# A nanobody against a DUF1330 domain-containing protein

The target is a DUF1330 domain-containing protein from the Bacteroidota/Chlorobiota group.

Target sequence: MKNYIITQFIFLNEGKEEDFLQYEEAVLPLLKNHNGLLRWRIRPDKENIIHPAGDEQPFEIHIVYFDSKDDFLAYKNDPERLKHTGLAESAVKKIILIESEGTNRNEK

Starting nanobody, numbered sequentially along the chain: QVQLQESGGGLVQAGGSLRLSCAASGNTFSISFMGWYRQAPGKEREFVAGIVNGKPIYADSVKGRFTISRDNAKNTVYLQMNSLKPEDTAVYYCAALLTGNLLLYWGQGTQVTVSS

Predicted structure:
Amino acid sequence: MKNYIITQFIFLNEGKEEDFLQYEEAVLPLLKNHNGLLRWRIRPDKENIIHPAGDEQPFEIHIVYFDSKDDFLAYKNDPERLKHTGLAESAVKKIILIESEGTNRNEK
Amino acid sequence: QVQLQESGGGLVQAGGSLRLSCAASGNTFSISFMGWYRQAPGKEREFVAGIVNGKPIYADSVKGRFTISRDNAKNTVYLQMNSLKPEDTAVYYCAALLTGNLLLYWGQGTQVTVSS
Repeated sequence: MKNYIITQFIFLNEGKEEDFLQYEEAVLPLLKNHNGLLRWRIRPDKENIIHPAGDEQPFEIHIVYFDSKDDFLAYKNDPERLKHTGLAESAVKKIILIESEGTNRNEK
Repeated sequence: QVQLQESGGGLVQAGGSLRLSCAASGNTFSISFMGWYRQAPGKEREFVAGIVNGKPIYADSVKGRFTISRDNAKNTVYLQMNSLKPEDTAVYYCAALLTGNLLLYWGQGTQVTVSS
């Protein structure tokens, strides 16, 4: 059962979309090595953000499930991810990151 | 927050050696990764070498020529660069990853120039 959930709102510097996508292509496949599952990868259109809490629009929203917090920490420290972090540094303006734990789902 | 201070860059002839140092200060108890990246003019910043949980990792282009080590008591990493090539010319940046962060903290960089 996936118990540790990472939600990210990812905001990019102008004109850096290709650099970020190159980074994602290299690092998202590593999730499977750490019991991670990219459950949702959402690219919102401006017109589909109905109640923004500011003027900024995220480029992408990710929801990733890990079996545990330790698995998330192992993904963060994966040598292959760390080899590509320079691309993210130039492209990413900011990330809003929410860490949460799953509980039992309601049974009906 | 953490601050990173690089030193040891300079000009060297091809085949020569340099040793870079990076000292971390501030909230250093949570550092899980320290390492080196480099950026040549007109190119993207690329990974060189790092230490993750006490284990060194290297980019293929520097394996066998560069050695990274860490003095945990001083929160300092060292990059020994041997058999330097003109292609190693770049600004070298120290980086650290802290618990709770997904992005690296960076130093200001130190210039390494390898002349032929």

Every structure and binding change here is a computer prediction, not a laboratory measurement.

## The binder's CDR1 and CDR2

The first step pairs Phe33Ile in the binder's CDR1 with Ile57Val in CDR2. The starting sequence, our working design, has no reliable placement on the target, so neither old residue has known contacts. Would this variant lose grip? Yes, its predicted grip loosens. It too lacks a dependable pose, and we cannot divide the blame between the two smaller side chains.

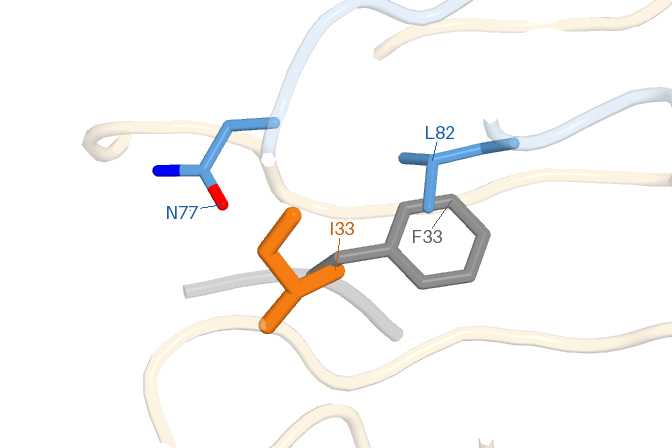
Phe33Ile near target Asn77 and Leu82, with the old side chain gray, the new one orange and the target's residues blue. Here and below, any dashes link polar atoms that lie close in one sampled model; the description keeps to bonds found in a majority of the models.

Does Phe33Arg, on its own, cost us anything? Yes, binding is predicted to suffer. The pose remains uncertain, but a flexible, charged chain may be a poor substitute for a nonpolar ring.

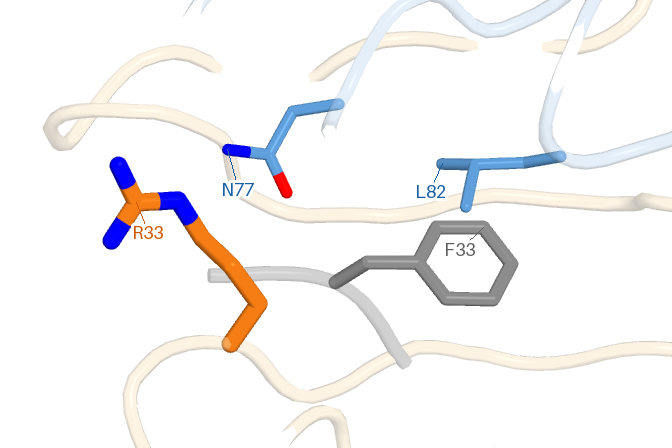
Phe33Arg, with target Asn77 and Leu82.

Next door in CDR1, does Ser32Asp improve binding? No, it makes predicted binding worse. A small hydroxyl group gives way to a negative charge, with no trustworthy contacts to show why that matters.

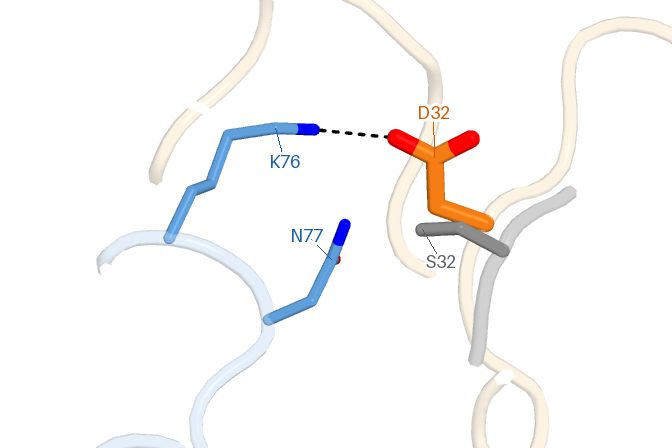
Ser32Asp, with target Lys76 and Asn77.

Should we worry about combining Ser32Asn with Phe33Val? Yes, binding is predicted to worsen. The nanobody still has no settled position. Losing the ring is a common thread with the earlier replacements at 33, though this pair cannot isolate it.

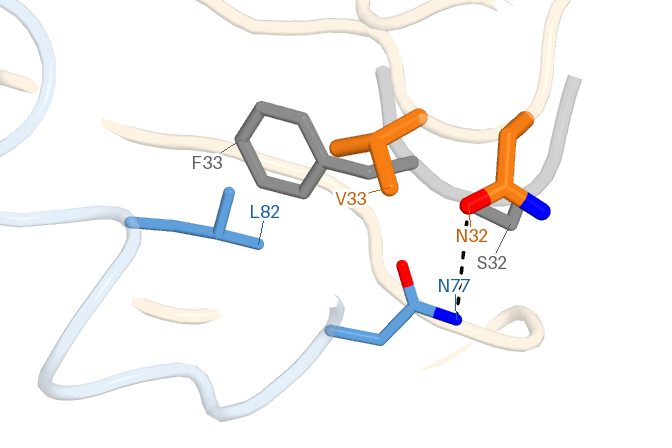
Ser32Asn and Phe33Val, with target Asn77 and Leu82.

## CDR3 and its neighbouring loops

This step combines Ser32Ile with Leu102Ile and Leu104Val in the binder's CDR3. Would the grip weaken? Yes, the model expects it to. All three new side chains branch close to the backbone, which could constrain the loops, but no clear pose emerges to support that idea.

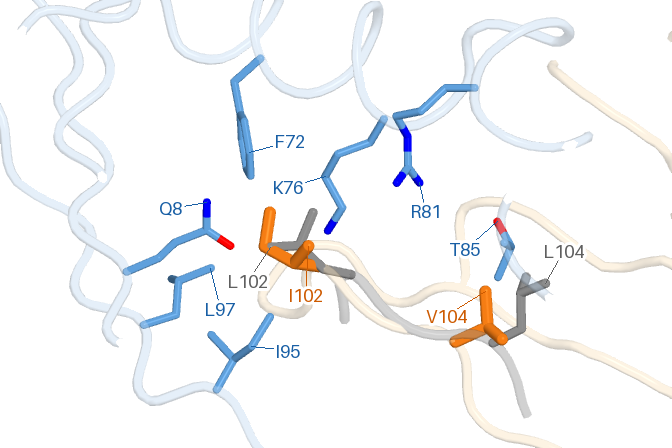
Leu102Ile and Leu104Val, with target residues including Phe72, Thr85 and Ile95.

Is there a price for Leu104Trp, which puts a large double ring in CDR3? Yes, some predicted binding is lost. Without a credible placement, we can say only that extra bulk here does not help this design.

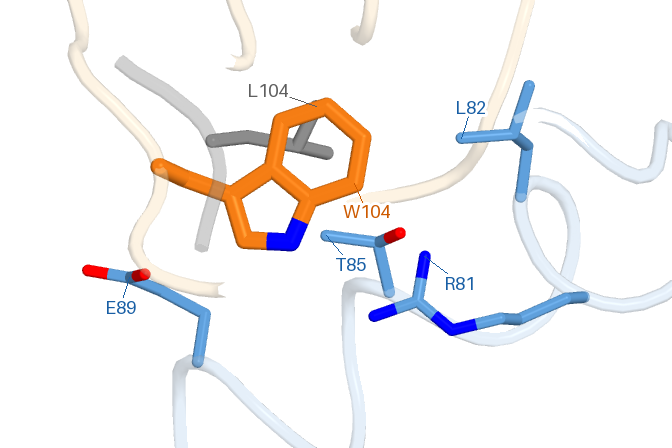
Leu104Trp, with target Arg81, Leu82, Thr85 and Glu89.

Does Ser32Asn alone improve binding? No, the prediction is roughly neutral, and we keep serine. The pose is still unresolved, but an uncharged polar residue seems tolerable here. That points to the valine as the likelier liability when Ser32Asn accompanies Phe33Val.

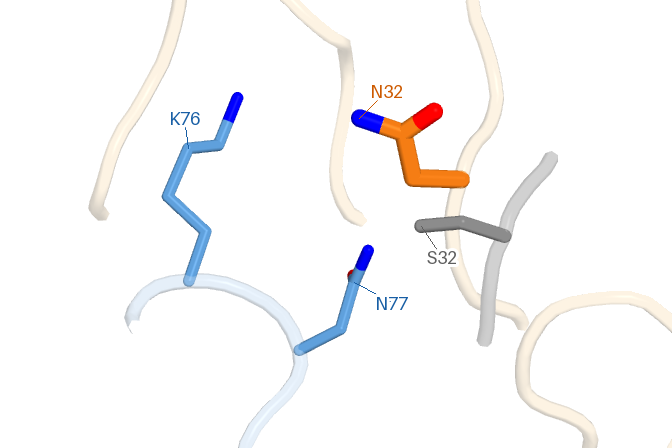
Ser32Asn, with target Lys76 and Asn77.

Need we fear Ile57Val by itself, which trims one carbon from CDR2? Yes, computed binding declines, with no reliable contacts to explain it. It follows that we cannot pin the first step's loss on Phe33Ile alone.

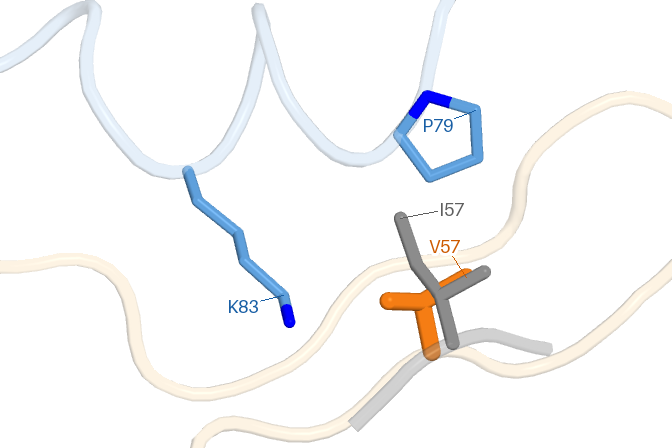
Ile57Val, with target Pro79 and Lys83.

If we make Leu102Pro in CDR3, where leucine has no established partner, does the nanobody lose its hold? No, its predicted hold stays about the same. A pose does appear, with Pro102 against the target's Leu97, perhaps because proline stiffens the loop. The working design nevertheless keeps leucine.

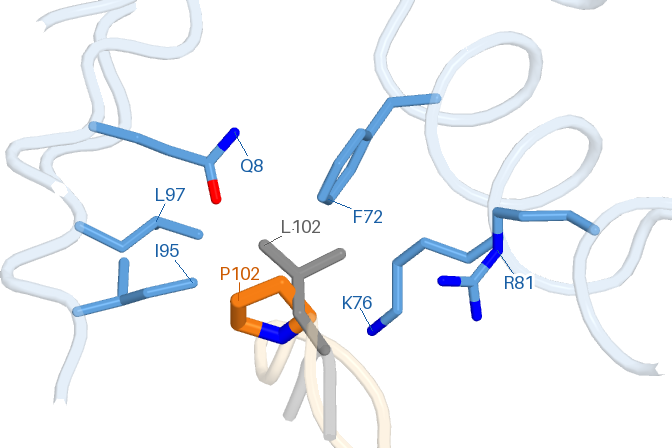
Leu102Pro, with target residues including Phe72, Ile95 and Leu97.

Does Phe33Gly, which removes the CDR1 side chain entirely, cost us binding? Yes, by the model's account, and the placement is uncertain. Every variant lacking Phe33 has fared worse, suggesting that the ring supplies packing or supports the loop's shape.

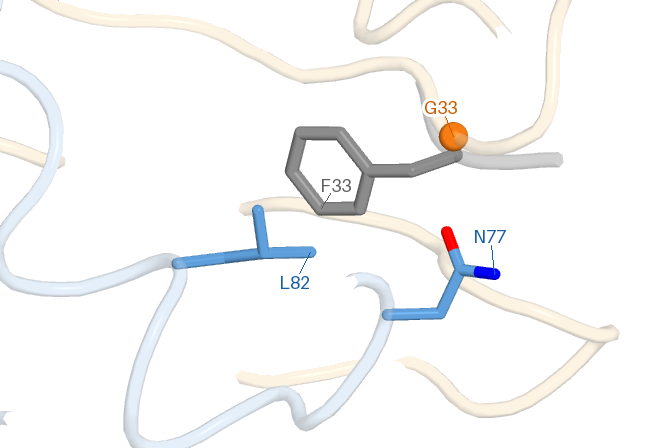
Phe33Gly, with target Asn77 and Leu82.

Can two charges, Ser32Arg in CDR1 and Leu102Glu in CDR3, improve matters? No, predicted binding gets worse. Charged groups are costly to pull out of water without a partner, but with no firm pose we cannot tell whether either pays that price.

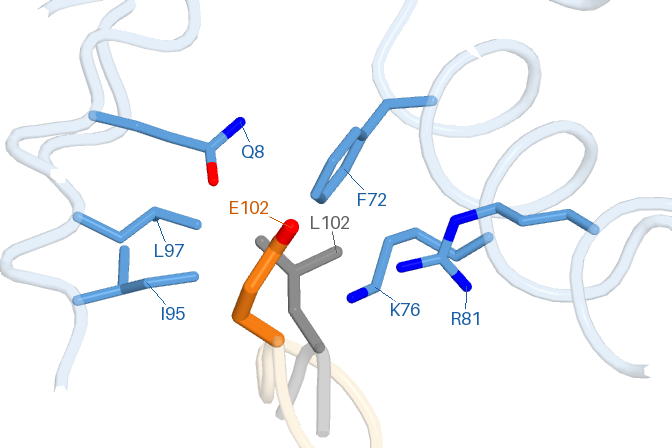
Leu102Glu, with target residues including Lys76, Arg81 and Leu97.

## CDR2 and the flanking loops

Is there cause for concern in pairing Ser32Gly with Val52Ile in CDR2? Yes, binding is expected to weaken. One replacement makes a loop more flexible and the other adds bulk, and the unresolved pose implicates neither in particular.

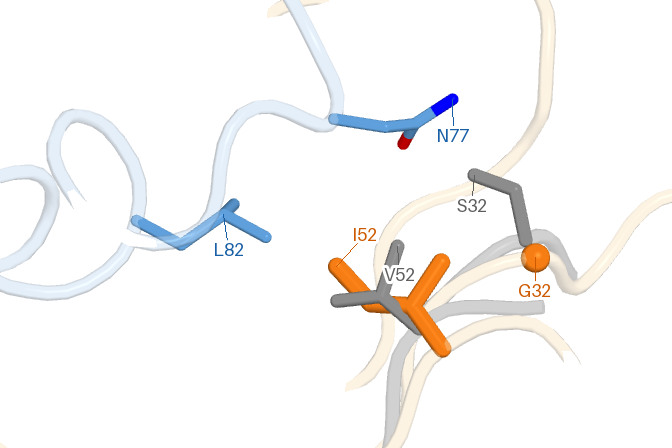
Ser32Gly and Val52Ile, with target Asn77 and Leu82.

Suppose we rework the binder's CDR3 with Leu97Pro, Leu103Tyr and Leu104Tyr. Would its grip slip? Yes, the modelled grip loosens. A proline and two rings could reshape the loop considerably, though no dependable contacts reveal which change matters.

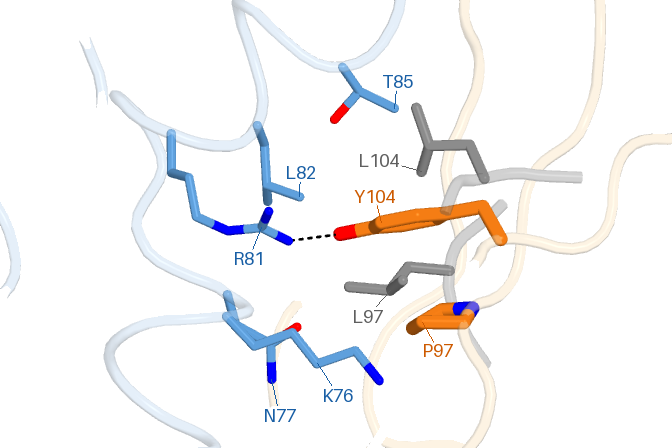
Binder replacements Leu97Pro and Leu104Tyr, with target residues including Lys76, Leu82 and Thr85.

Asn53 in CDR2 likewise has no assignable partner. Does Asn53Phe cost us anything? No, it gains predicted binding, and this becomes the working design. The nanobody now takes a defined pose, with Phe53 resting on the target's Asn77, in a helix. The broad ring plausibly offers a packing surface that the small polar asparagine could not.

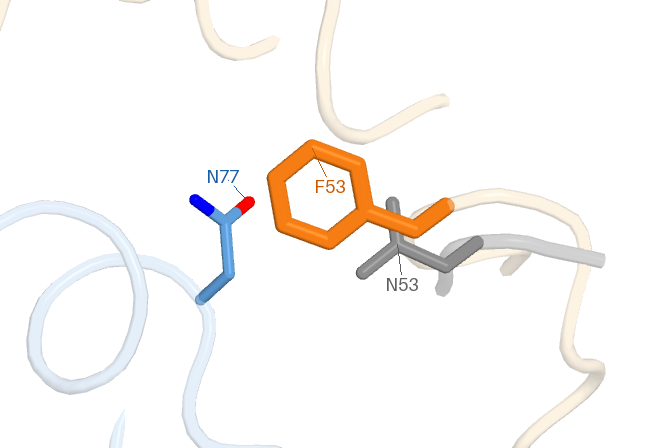
Asn53Phe, with target Asn77.

## The target surface around Lys76

In this pose the binder's Leu102 touches the target's Gln8, Lys76 and Leu97. Does Leu102Val improve binding? Yes, it is predicted to, and we carry it forward. Val102 gives up Gln8, keeps Lys76 and Leu97, adds Phe72 and Ile95, and makes a backbone hydrogen bond to Arg81. The likely gain is better seating of the loop on this largely nonpolar patch, where helix meets strand.

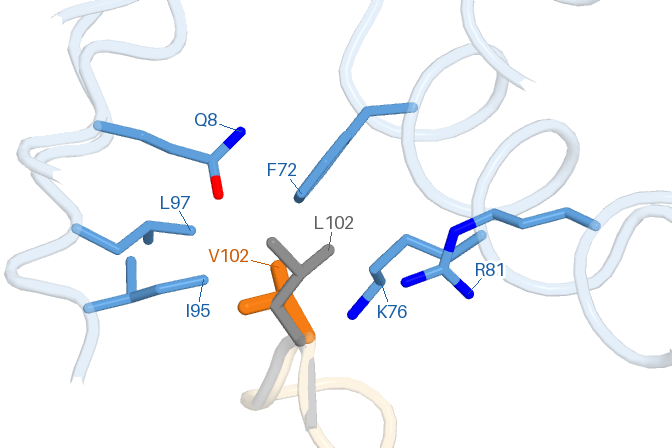
Leu102Val, with target residues including Phe72, Arg81 and Ile95.

Now take Ser32Thr, Gly100Ser and Asn101Ser together. The binder's Ser32 hydrogen-bonds to target Asn77, while in CDR3 Gly100 grazes target Lys76 and Asn101 makes a backbone hydrogen bond to it. Should we fear disturbing all this? No, the trio should enhance binding, according to the model, and all three join the working design. The new residues make the same contacts as the old, so contacts do not explain the gain. Steadier loops are one possibility, and no single replacement earns the credit.

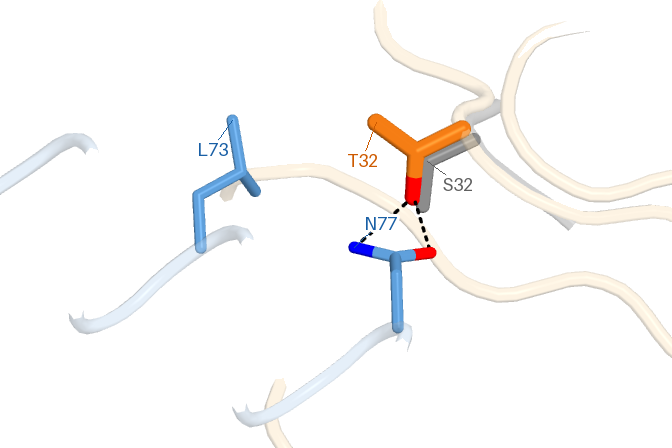
Ser32Thr, with target Leu73 and Asn77.

The next step pairs Thr99Glu with Val102Trp in CDR3. Thr99 lies against target Leu73 and makes a backbone hydrogen bond to Lys76, while Val102 occupies the patch around Phe72. Would this variant lose grip? No, its predicted grip tightens, and we keep both.

Glu99 preserves threonine's contacts. Trp102 retains valine's packing partners and extends to the target's Gln8, Tyr75 and Arg81, although the backbone bond to Arg81 disappears, as does the contact between binder Leu103 and target Ile95. Wider coverage by the indole ring is a reasonable explanation, but Glu99 may contribute too. Since the smaller valine beats leucine here, fit probably matters more than sheer size.

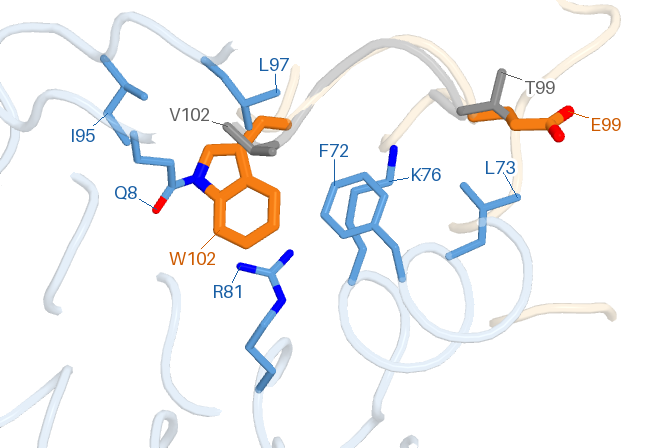
Thr99Glu and Val102Trp, with target residues including Phe72, Leu73, Lys76 and Ile95.

The binder's own Leu97, in CDR3, leans on target Lys76. Does Leu97Glu, which offers that lysine an opposite charge, cost us anything? Yes, the predicted loss is large, and we keep leucine. The nanobody no longer has a reliable pose at all. Much of a lysine side chain is hydrocarbon, so leucine may be packing along that stem or bracing CDR3, jobs a carboxylate does poorly.

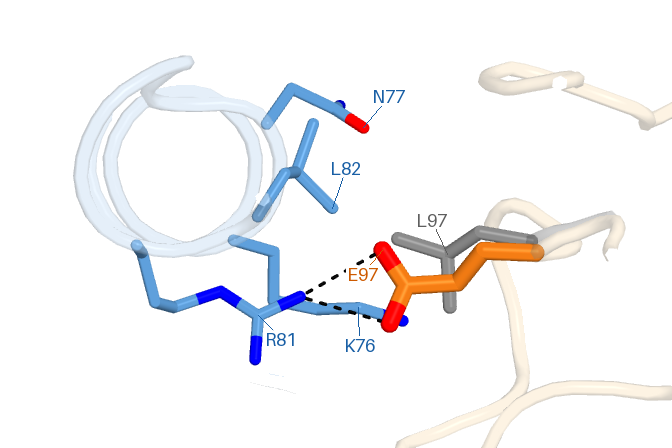
Binder replacement Leu97Glu, with target Lys76, Asn77, Arg81 and Leu82.

Consider Ser100Asp with Trp102Asp. Ser100 only brushes target Lys76, whereas Trp102 spreads from Phe72 across to the strands. Do two acids near the target's Lys76 and Arg81 improve binding? No, they make predicted binding worse, and neither is kept. Asp100 still just brushes Lys76, and Asp102 retains only target Leu97. The lost packing is the likeliest cause, though the two replacements are not separated.

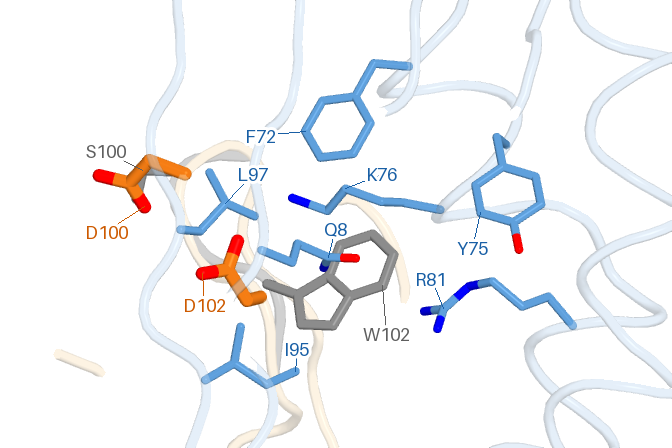
Ser100Asp and Trp102Asp, with target residues including Phe72, Tyr75, Lys76 and Arg81.

## What the target wants from a binder

The best design carries Ser32Thr, Asn53Phe, Thr99Glu, Gly100Ser, Asn101Ser and Leu102Trp. Its predicted binding is far better than that of the start, though confidence in the modelled interface is only moderate.

Final sequence: QVQLQESGGGLVQAGGSLRLSCAASGNTFSITFMGWYRQAPGKEREFVAGIVFGKPIYADSVKGRFTISRDNAKNTVYLQMNSLKPEDTAVYYCAALLESSWLLYWGQGTQVTVSS

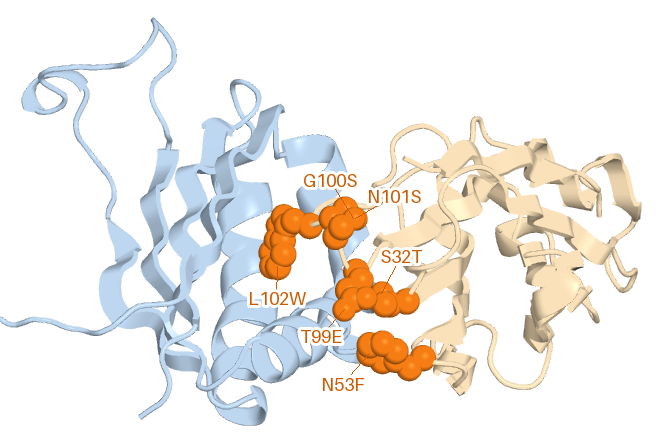
The whole final complex, with the target pale blue, the binder pale orange and side chains that differ from the start as orange spheres.

The predictions favor a CDR3 that gathers around the target's Lys76. The binder's Leu97 supplies nonpolar packing, while Leu98, Glu99 and Ser101 make backbone hydrogen bonds, which depend on loop shape more than side-chain identity. At binder position 102 they favor a well-fitting hydrophobic residue, with tryptophan reaching furthest across the target's Phe72, Tyr75, Ile95 and Leu97.

Around target Asn77, they favor an aromatic ring at binder position 53 and a small, uncharged hydrogen-bonding residue at 32. The original hydrophobic residues look worth keeping: Phe33 and Val52 on target Leu82, Ile57 on Pro79, and Leu104 on Thr85. Their replacements, however, were all judged before the working design had a defined pose.

The framework also takes part, with Tyr37 bonding to the backbone of target Leu82, Phe47 against Lys83, and Trp106 packing on and hydrogen-bonding to Glu89. Binder Glu44 sits near target Asp19, a possible repulsion that no step tests.

The predictions argue against shrinking Phe33 or Ile57, enlarging Leu104, or putting a charge at 32 or 33. Above all, they discourage trading the hydrophobic packing at binder position 97, and probably 102, for an acid merely because a positive charge lies nearby.